Notebook: a nanobody against the RAMA domain-containing protein from Chitinophagaceae

A glutamate on a strand, with greasy neighbors on either side, is the most distinctive residue of this site: a binder must answer its charge and cover the oil around it. The target is the RAMA domain-containing protein from Chitinophagaceae, and the binder is a nanobody. Nothing here was measured in a laboratory; the structures came from computation, and each effect was called from a prediction model's own judgment of the interface.

Target sequence: MSLSANTLKKTSITLKMLIDVGLLHAGQEIFCENPSIKGVINLDGSITVNVDGKDCHFEYLSGAARHIEKRSLNGWLYWHTSIEGEKFCIGSFRDQYLLNEKKPL
Starting nanobody sequence: QVQLQESGGGLVQPGGSLRLSCAASGSDISNYYMGWYRQAPGKQRELVAAISVTGYTNYADSVKGRFTISRDNAKNTVYLQMNSLKPEDTAVYYCTAIDLFRRKKYWGQGTQVTVSS

The predicted pose of the binder on its target:
Amino acid sequence: MSLSANTLKKTSITLKMLIDVGLLHAGQEIFCENPSIKGVINLDGSITVNVDGKDCHFEYLSGAARHIEKRSLNGWLYWHTSIEGEKFCIGSFRDQYLLNEKKPL
Amino acid sequence: QVQLQESGGGLVQPGGSLRLSCAASGSDISNYYMGWYRQAPGKQRELVAAISVTGYTNYADSVKGRFTISRDNAKNTVYLQMNSLKPEDTAVYYCTAIDLFRRKKYWGQGTQVTVSS
């Protein structure tokens, strides 16, 4: 019995997919704290973060987080955004995608 | 849209316990990020606890180990179990629901919790 044939793996979900369904937007602001670093999610799902006044480009969230923290860590938990004053790790949007398993029409 | 109604507040002595309930109507909360905020007199409203659509929880440092947020999607209800209450927990407690897809935040009317000798 293959349950995986009907299950979308969490690790296969990209920022681009989240943008395509409207859960995130191109230009979506993201940030981390301690240190306080800001960035944006690009249309193609890559990330641009401002580190020490310089914009740095990364293909994925964990790569950007590793650049800052100098160790491997989960970028989906490291990076955050806000909705009406409430902070959400970016992984919250991936979790919502999995729950809905749908795209904007 | 979702409507939220809190209950379970009241007067309790320090060290006591209360369980707040947030009954939702108008929408199924299973797709909502749920939370509790509080506002003490003269202070800004602050996040106390939150629970994601998948069950991950987050707490303010001041309540960690004493408060527990939970959700019962079948009853369309969210709870805040508050143990080891202190006078500084005195506040109006508000339930919140956030629809991540529509980027909308909904608030309940609040319930008063008073911790006093």
């Amino acid at each position: 019995m293959s349950l995986s044939a009907n299950t979308l793996k969490k690790t296969s979900i990209t920022l681009k997919m989240l943008i395509d369904v409207g859960l995130l937007h191109a230009g979506q602001e993201i940030f981390c704290e301690n240190p306080s670093i800001k960035g944006v999610i690009n249309l193609d799902g890559s990330i641009t973060v401002n580190v020490d006044g310089k914009d740095c480009h990364f293909e994925y969230l964990s790569g950007a987080a590793r650049h800052i923290e100098k160790r491997s860590l989960n970028g989906w938990l490291y990076w955050h955004t806000s909705i009406e004053g409430e902070k959400f790790c970016i992984g919250s949007f991936r979790d919502q995608y999995l729950l809905n398993e749908k795209k904007p029409l | 849209q979702v409507q939220l109604q809190e209950s379970g507040g009241g007067l309790v002595q320090p060290g006591g316990s209360l369980r707040l309930s947030c009954a939702a109507s108008g929408s199924d909360i299973s797709n909502y990020y749920m939370g509790w905020y509080r506002q003490a007199p003269g202070k800004q409203r602050e996040l106390v606890a939150a629970i994601s659509v998948t069950g991950y929880t987050n707490y303010a440092d001041s309540v960690k180990g004493r408060f527990t947020i939970s959700r019962d999607n079948a009853k369309n209800t969210v709870y805040l179990q508050m143990n080891s209450l202190k006078p500084e927990d005195t506040a109006v407690y508000y339930c919140t629901a956030i629809d991540l897809f529509r980027r909308k935040k909904y608030w309940g009317q609040g319930t008063q919790v008073t911790v006093s000798s």

Residues are numbered in order along each chain. The glutamate is target E86, with I83 and F88 on nearby strand positions. Next to them lies a helix carrying S92, F93, D95, Q96, L99 and N100, and beyond that a loop with L23. In the starting model, the binder's K105 formed a salt bridge with E86, and Y37, in the framework, hydrogen-bonded to it. The third loop (CDR3) supplied most of the rest: I98 and L100 covered greasy surface, F101 sat on L23, and R103 hydrogen-bonded to Q28 and to the backbone of L23. Y33 in CDR1 and V53 and T54 in CDR2 completed the contact.

Round 1. The edits were I98F and L100I, both in CDR3. In this double variant, the bond with the target was predicted to be far weaker than in the starting design, which stayed the running best. I98 had lain against I83, E86 and F88, and L100 against F88, S92, F93 and Q96. The model could not place either replacement reliably, so the contacts explain little. The bulk of phenylalanine may have been a problem at 98, but the edits were not separated.

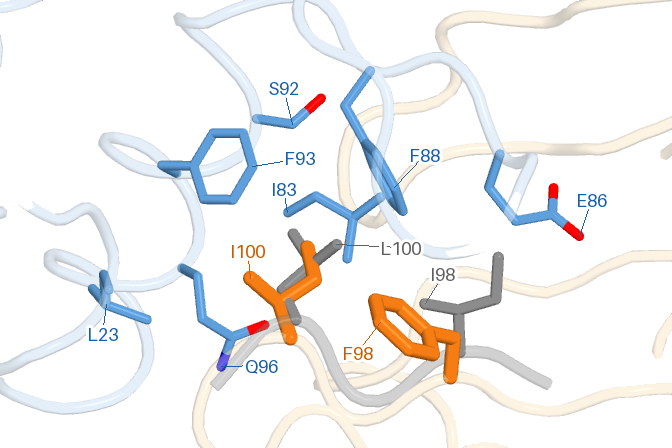
Close-up of I98F and L100I near target residues I83, E86, F88, F93 and Q96, with old side chains gray, new ones orange and the target's residues blue. These views use one predicted model apiece and draw its polar contacts as dashes; the description keeps to bonds found in a majority of the models.

Round 2. The edit was I98V, alone. The variant behaved, by prediction, as an improved binder, and became the running best. V98 still covered I83 and F88 but gave up its contact with E86. Nearby, the side chain of K105 gained a hydrogen bond to the backbone of E84 and now lay against E86 as well. A plausible reading is that a smaller greasy side chain was enough for this patch.

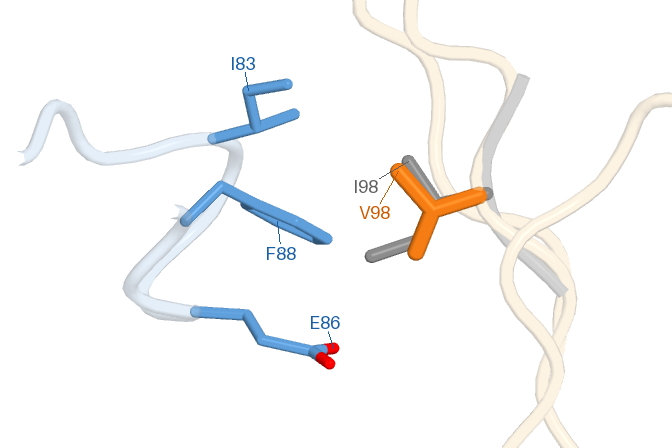
Close-up of I98V beside target residues I83, E86 and F88.

Round 3. The edits were L100V and K105H. Think of the pair as a severe predicted downgrade to binding; it was set aside. L100 had covered F88, S92 and F93, while K105 held E86 by a salt bridge and E84 by hydrogen bonds. Neither new side chain could be placed with confidence. Histidine is less dependably charged than lysine, which may have weakened the answer to the glutamates, though L100V could equally have been to blame.

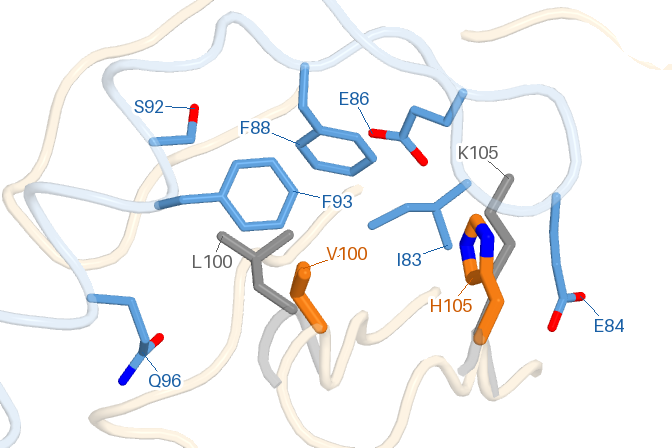
Close-up of L100V and K105H laid onto the earlier design's pose, with target residues E84, E86, F88 and F93.

Round 4. The edit was V53T, in CDR2. For this binder, it was predicted to be binding-neutral, and V53 stayed in the running best. Valine had rested on L99 of the target's helix, and threonine did the same. The two side chains are close in size, which probably explains why the swap mattered so little.

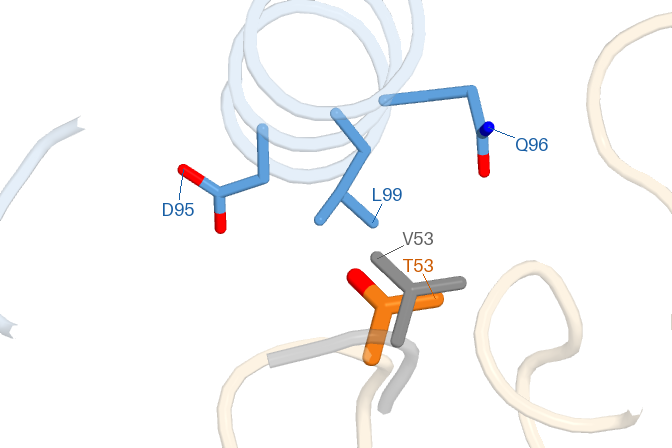
Close-up of V53T with target residues D95, Q96 and L99.

Round 5. The edits were L100I and K105R. In this variant, the predicted bond with the target was much weaker than in the running best, which did not change. The residues replaced were again the L100 that covered F88, S92 and F93 and the K105 that held E84 and E86. Arginine keeps lysine's positive charge, so loss of charge cannot account for this drop. The new side chains had no dependable position, and the cause stayed open.

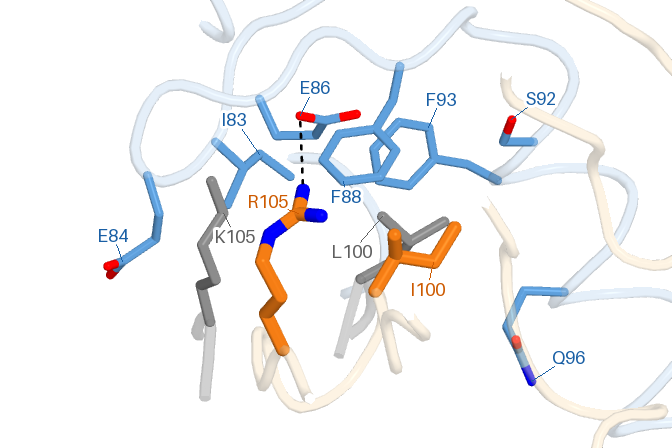
Close-up of L100I and K105R with target residues E84, E86, F88, S92 and F93.

Round 6. The edits were N31S, in CDR1, and L100I. The variant behaved as a badly compromised binder in the prediction and was not kept. N31 had hydrogen-bonded to K103, in a target loop, and L100 had covered F88, S92 and F93. Once more the modelled positions were too uncertain to read. Isoleucine at 100 had now appeared in several poor variants, always in company, so it was under suspicion but not proven at fault.

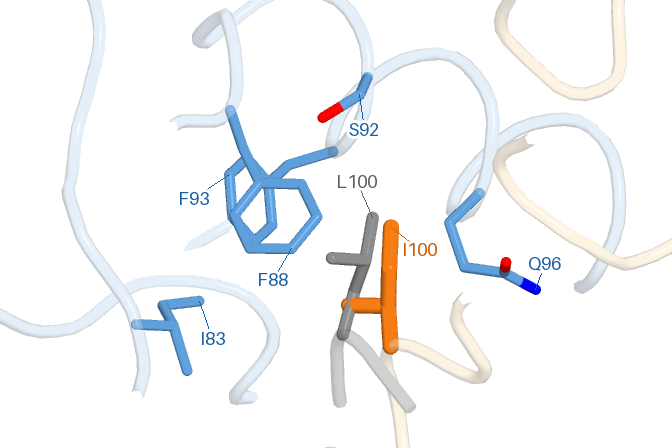
Close-up of L100I with target residues I83, F88, S92, F93 and Q96.

Round 7. The edit was Y33H, in CDR1. Think of it as a predicted upgrade to binding; it joined the running best. Y33 had lain on F88 and S92 and hydrogen-bonded to S92. H33 kept only the contact with F88, while L47, in the framework, moved against E86. Histidine is smaller but still aromatic, which suits F88. Still, a hydrogen bond was lost, and the contacts do not fully explain the gain.

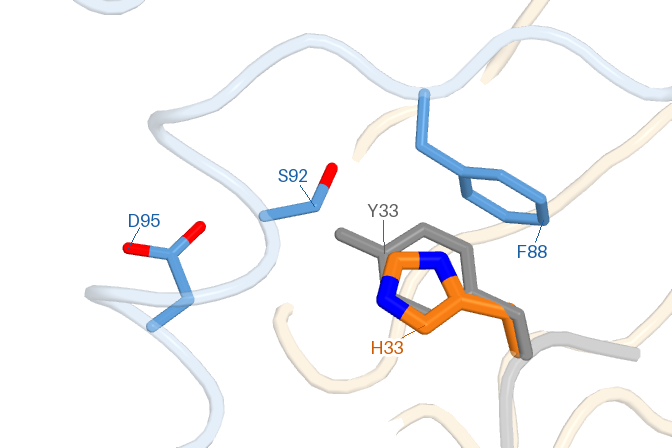
Close-up of Y33H with target residues F88, S92 and D95.

Round 8. The edit was V98R. For this binder, it was predicted to hinder binding severely, and V98 was retained. On paper the change looked attractive: R98 formed salt bridges with E84 and E86 and still touched F88. But it gave up I83, and elsewhere R103 lost its hydrogen bond to Q28 and its contact with F93, while F101 came away from G22. New contacts from T54, Y56 and L100 did not make up for this. Probably a charged side chain was costly where a small greasy one had fitted.

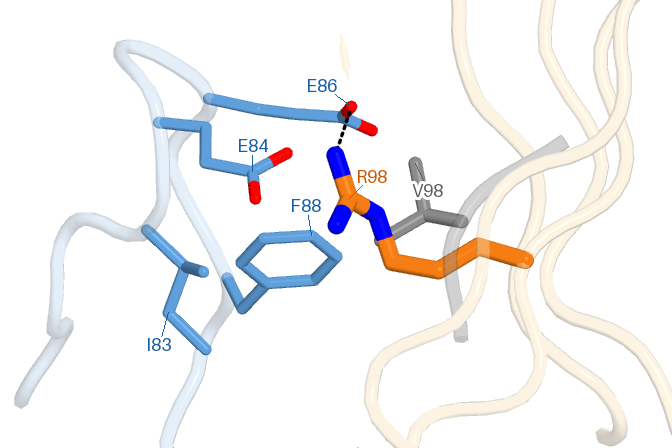
Close-up of V98R with target residues I83, E84, E86 and F88.

Round 9. The edits were T54V, in CDR2, and R103Q, in CDR3. In this variant, the bond with the target was predicted to be stronger than in the running best, and both edits were carried forward. V54 rested on D95 just as T54 had. Q103 kept every listed contact of R103: hydrogen bonds to Q28 and to the backbone of L23, and packing against I83 and F93. With the contacts unchanged, the gain has no visible source, and neither edit can claim it.

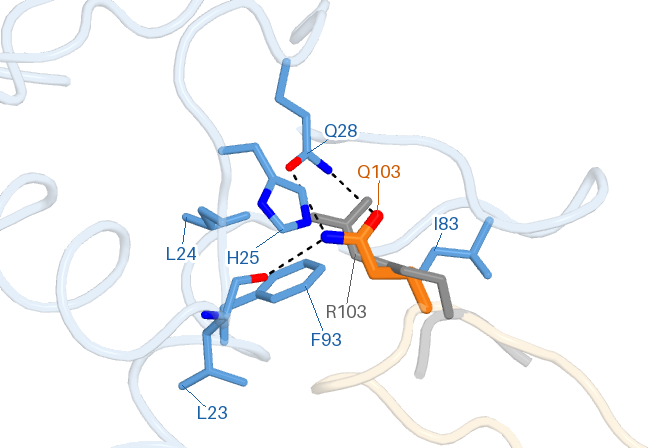
Close-up of R103Q with target residues L23, Q28, I83 and F93.

Round 10. The edits were V53N and V98E. The variant behaved as a severely compromised binder, according to the model, and was dropped. V53 had lain along D95, Q96 and L99, and V98 on I83 and F88. No trustworthy position emerged for either new residue. A negative charge at 98 would sit near the target's own E86, a likely source of trouble, but this pair could not show which edit did the harm.

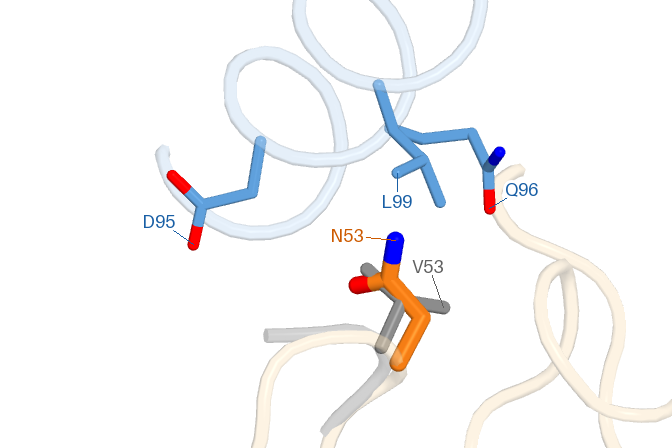
Close-up of V53N laid onto the earlier design's pose, with target residues D95, Q96 and L99.

Round 11. The edits were H33Y, which undid the change of round 7, and F101N. Think of the pair as a predicted downgrade to binding; the running best stood. Y33 still touched F88. N101 hydrogen-bonded to N100 and reached Q96, but lost V21, which F101 had covered along with L23. L47 also left E86, and K105 lost its side-chain bond to the backbone of E84. A small polar asparagine probably covers greasy surface less well than phenylalanine, though the blame is shared with H33Y.

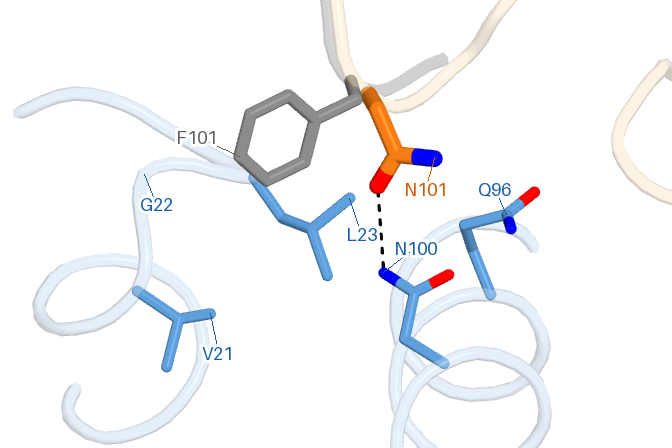
Close-up of F101N with target residues V21, L23, Q96 and N100.

Round 12. The edit was Q103M. For this binder, it was predicted to hinder binding, and Q103 stayed. Here the contacts gave a clear account. Methionine still lay on I83 and F93, but the hydrogen bonds to Q28 and to the backbone of L23 were gone. Since nothing else was edited, the likely reason is that a greasy side chain could not replace those polar links.

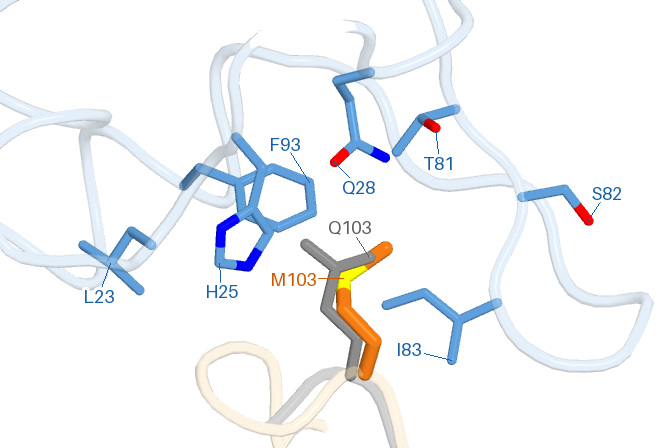
Close-up of Q103M with target residues L23, Q28, I83 and F93.

Round 13. The edits were Y32I, in CDR1, and F101W, in CDR3. In this variant, the predicted bond with the target was stronger than in the running best, and both edits were adopted. Position 32 had no steady contact before or after. W101 spread over V21, G22, L23, Q96, N100 and L105 and hydrogen-bonded to N100. H33 gained a hydrogen bond to E86, and N31 switched its own from K103 to N100, while K105 lost its side-chain bond to the backbone of E84. The larger aromatic surface at 101 probably helped, but Y32I came with it.

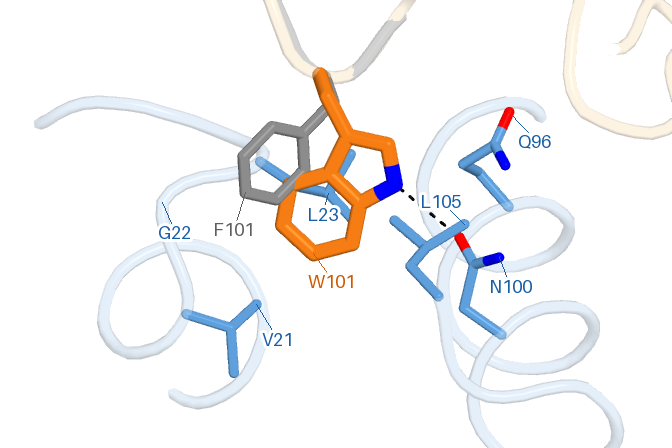
Close-up of F101W with target residues V21, L23, Q96, N100 and L105.

Round 14. The edit was V98E, this time alone. The variant behaved as a severely compromised binder in the prediction, and V98 was kept. E98 touched F88 but lost I83, and it brought a negative charge close to E86, whose hydrogen bond from H33 disappeared. Repulsion probably contributed. But the positive R98 had failed as well, which suggests that charge of either sign is unwelcome here.

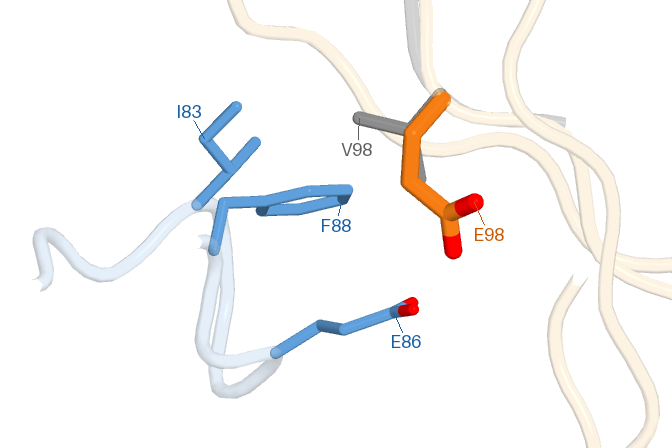
Close-up of V98E with target residues I83, E86 and F88.

Round 15. The edit was N31L, in CDR1. Think of it as neutral for predicted binding; N31 remained in the running best. The hydrogen bond from N31 to N100 was lost. In exchange, L31 packed against L99 and K103, its backbone hydrogen-bonded to Q96, and K105 recovered its side-chain bond to the backbone of E84. Greasy contact seems to have made up for the lost polar one.

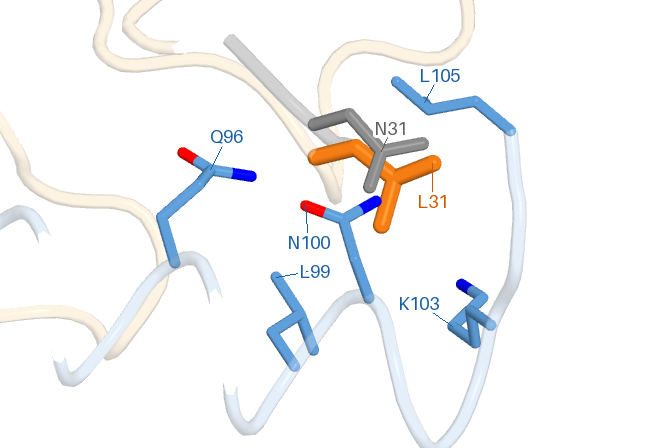
Close-up of N31L with target residues Q96, L99, N100 and K103.

Round 16. The edits were L100W and W101F. For this binder, the pair was predicted to hinder binding badly, and neither was kept. W100 touched more of the target than L100 had, adding L23 and I83 and a hydrogen bond to Q96. F101, however, held only G22 and L23, and V98, Q103 and K105 lost contacts with F88, F93 and E86 respectively. The bulk of W100 may have disturbed its neighbors; F101 had served in earlier running bests, so it is the less likely culprit.

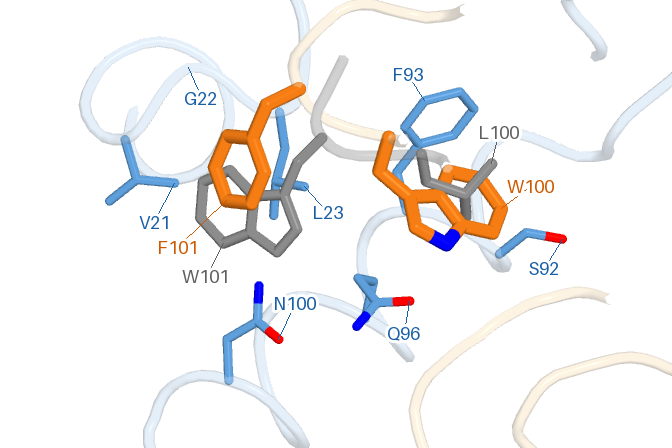
Close-up of L100W and W101F with target residues L23, S92, F93, Q96 and N100.

Round 17. The edit was S30Y, in CDR1. In this variant, the bond with the target was predicted to be about as strong as in the running best, which was left unchanged. S30 had hydrogen-bonded to K103; Y30 found no lasting partner. N31 and W101 also lost their hydrogen bonds to N100, while N31 and V54 came to rest on L99 and V53 on D95. These losses and gains may simply have balanced.

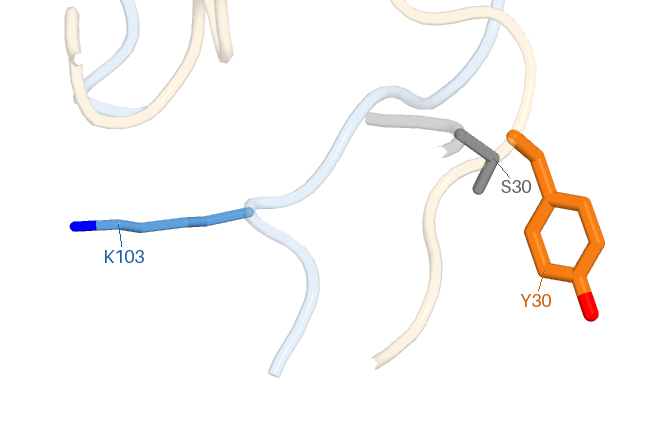
Close-up of S30Y with target residue K103.

Round 18. The edits were N31S and W101D. The variant behaved, by prediction, as a compromised binder and was not adopted. S31 made only light contact with Q96, L99 and K103 in place of the hydrogen bond from N31 to N100. D101 hydrogen-bonded to Q96 and N100 but covered just L23 and Q96, and V53 let go of Q96. A small charged side chain probably makes a poor cover for this greasy patch, though N31S may have added to the loss.

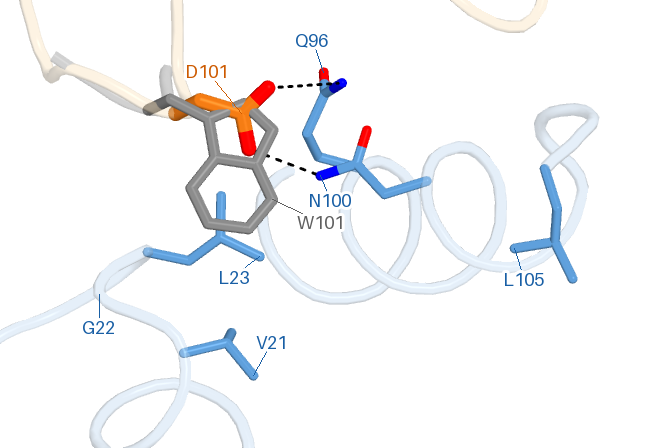
Close-up of W101D with target residues V21, L23, Q96, N100 and L105.

The design from round 13 therefore finished as the overall best, and it was predicted to bind far better than the starting nanobody. It carries Y32I, Y33H, T54V, I98V, F101W and R103Q.

Final nanobody sequence: QVQLQESGGGLVQPGGSLRLSCAASGSDISNIHMGWYRQAPGKQRELVAAISVVGYTNYADSVKGRFTISRDNAKNTVYLQMNSLKPEDTAVYYCTAVDLWRQKKYWGQGTQVTVSS

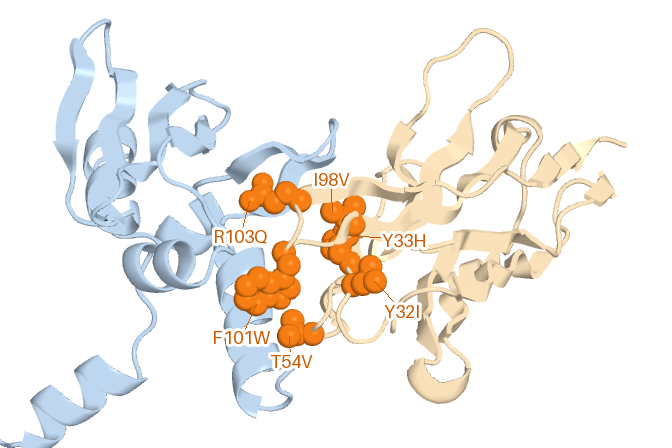
The whole final complex, target pale blue and nanobody pale orange, with the side chains that differ from the start shown as orange spheres.

What this target wants from a binder, as far as the predictions go, is a greasy CDR3 framed by a few well-placed polar groups. Position 98 carries the firmest lesson: they favor a small greasy side chain on I83 and F88, valine over isoleucine, and single edits to arginine and glutamate both failed badly, even though arginine reached E84 and E86. At 100, leucine is the safe choice. Isoleucine, valine and tryptophan all came with large losses, but never alone.

At 101, the predictions favor a broad aromatic residue over L23 and the nearby helix; asparagine and aspartate did worse, always alongside another edit. Position 103 needs a polar side chain that can hydrogen-bond to Q28 and to the backbone of L23. Glutamine does this, and methionine, tested alone, does not.

E86 is best met from the edge of the greasy patch, by lysine at 105 and tyrosine at 37. Y37 was never varied, and the replacements for K105 were tried only beside changes at 100, so its need for lysine is likely but not isolated. At 33, histidine was favored over tyrosine, resting on F88.

Positions 30, 31 and 53 looked forgiving, since S30Y, N31L and V53T each left the prediction about level. The things to avoid are a charge at 98, the loss of the polar links at 103 and, more tentatively, any change to the leucine at 100.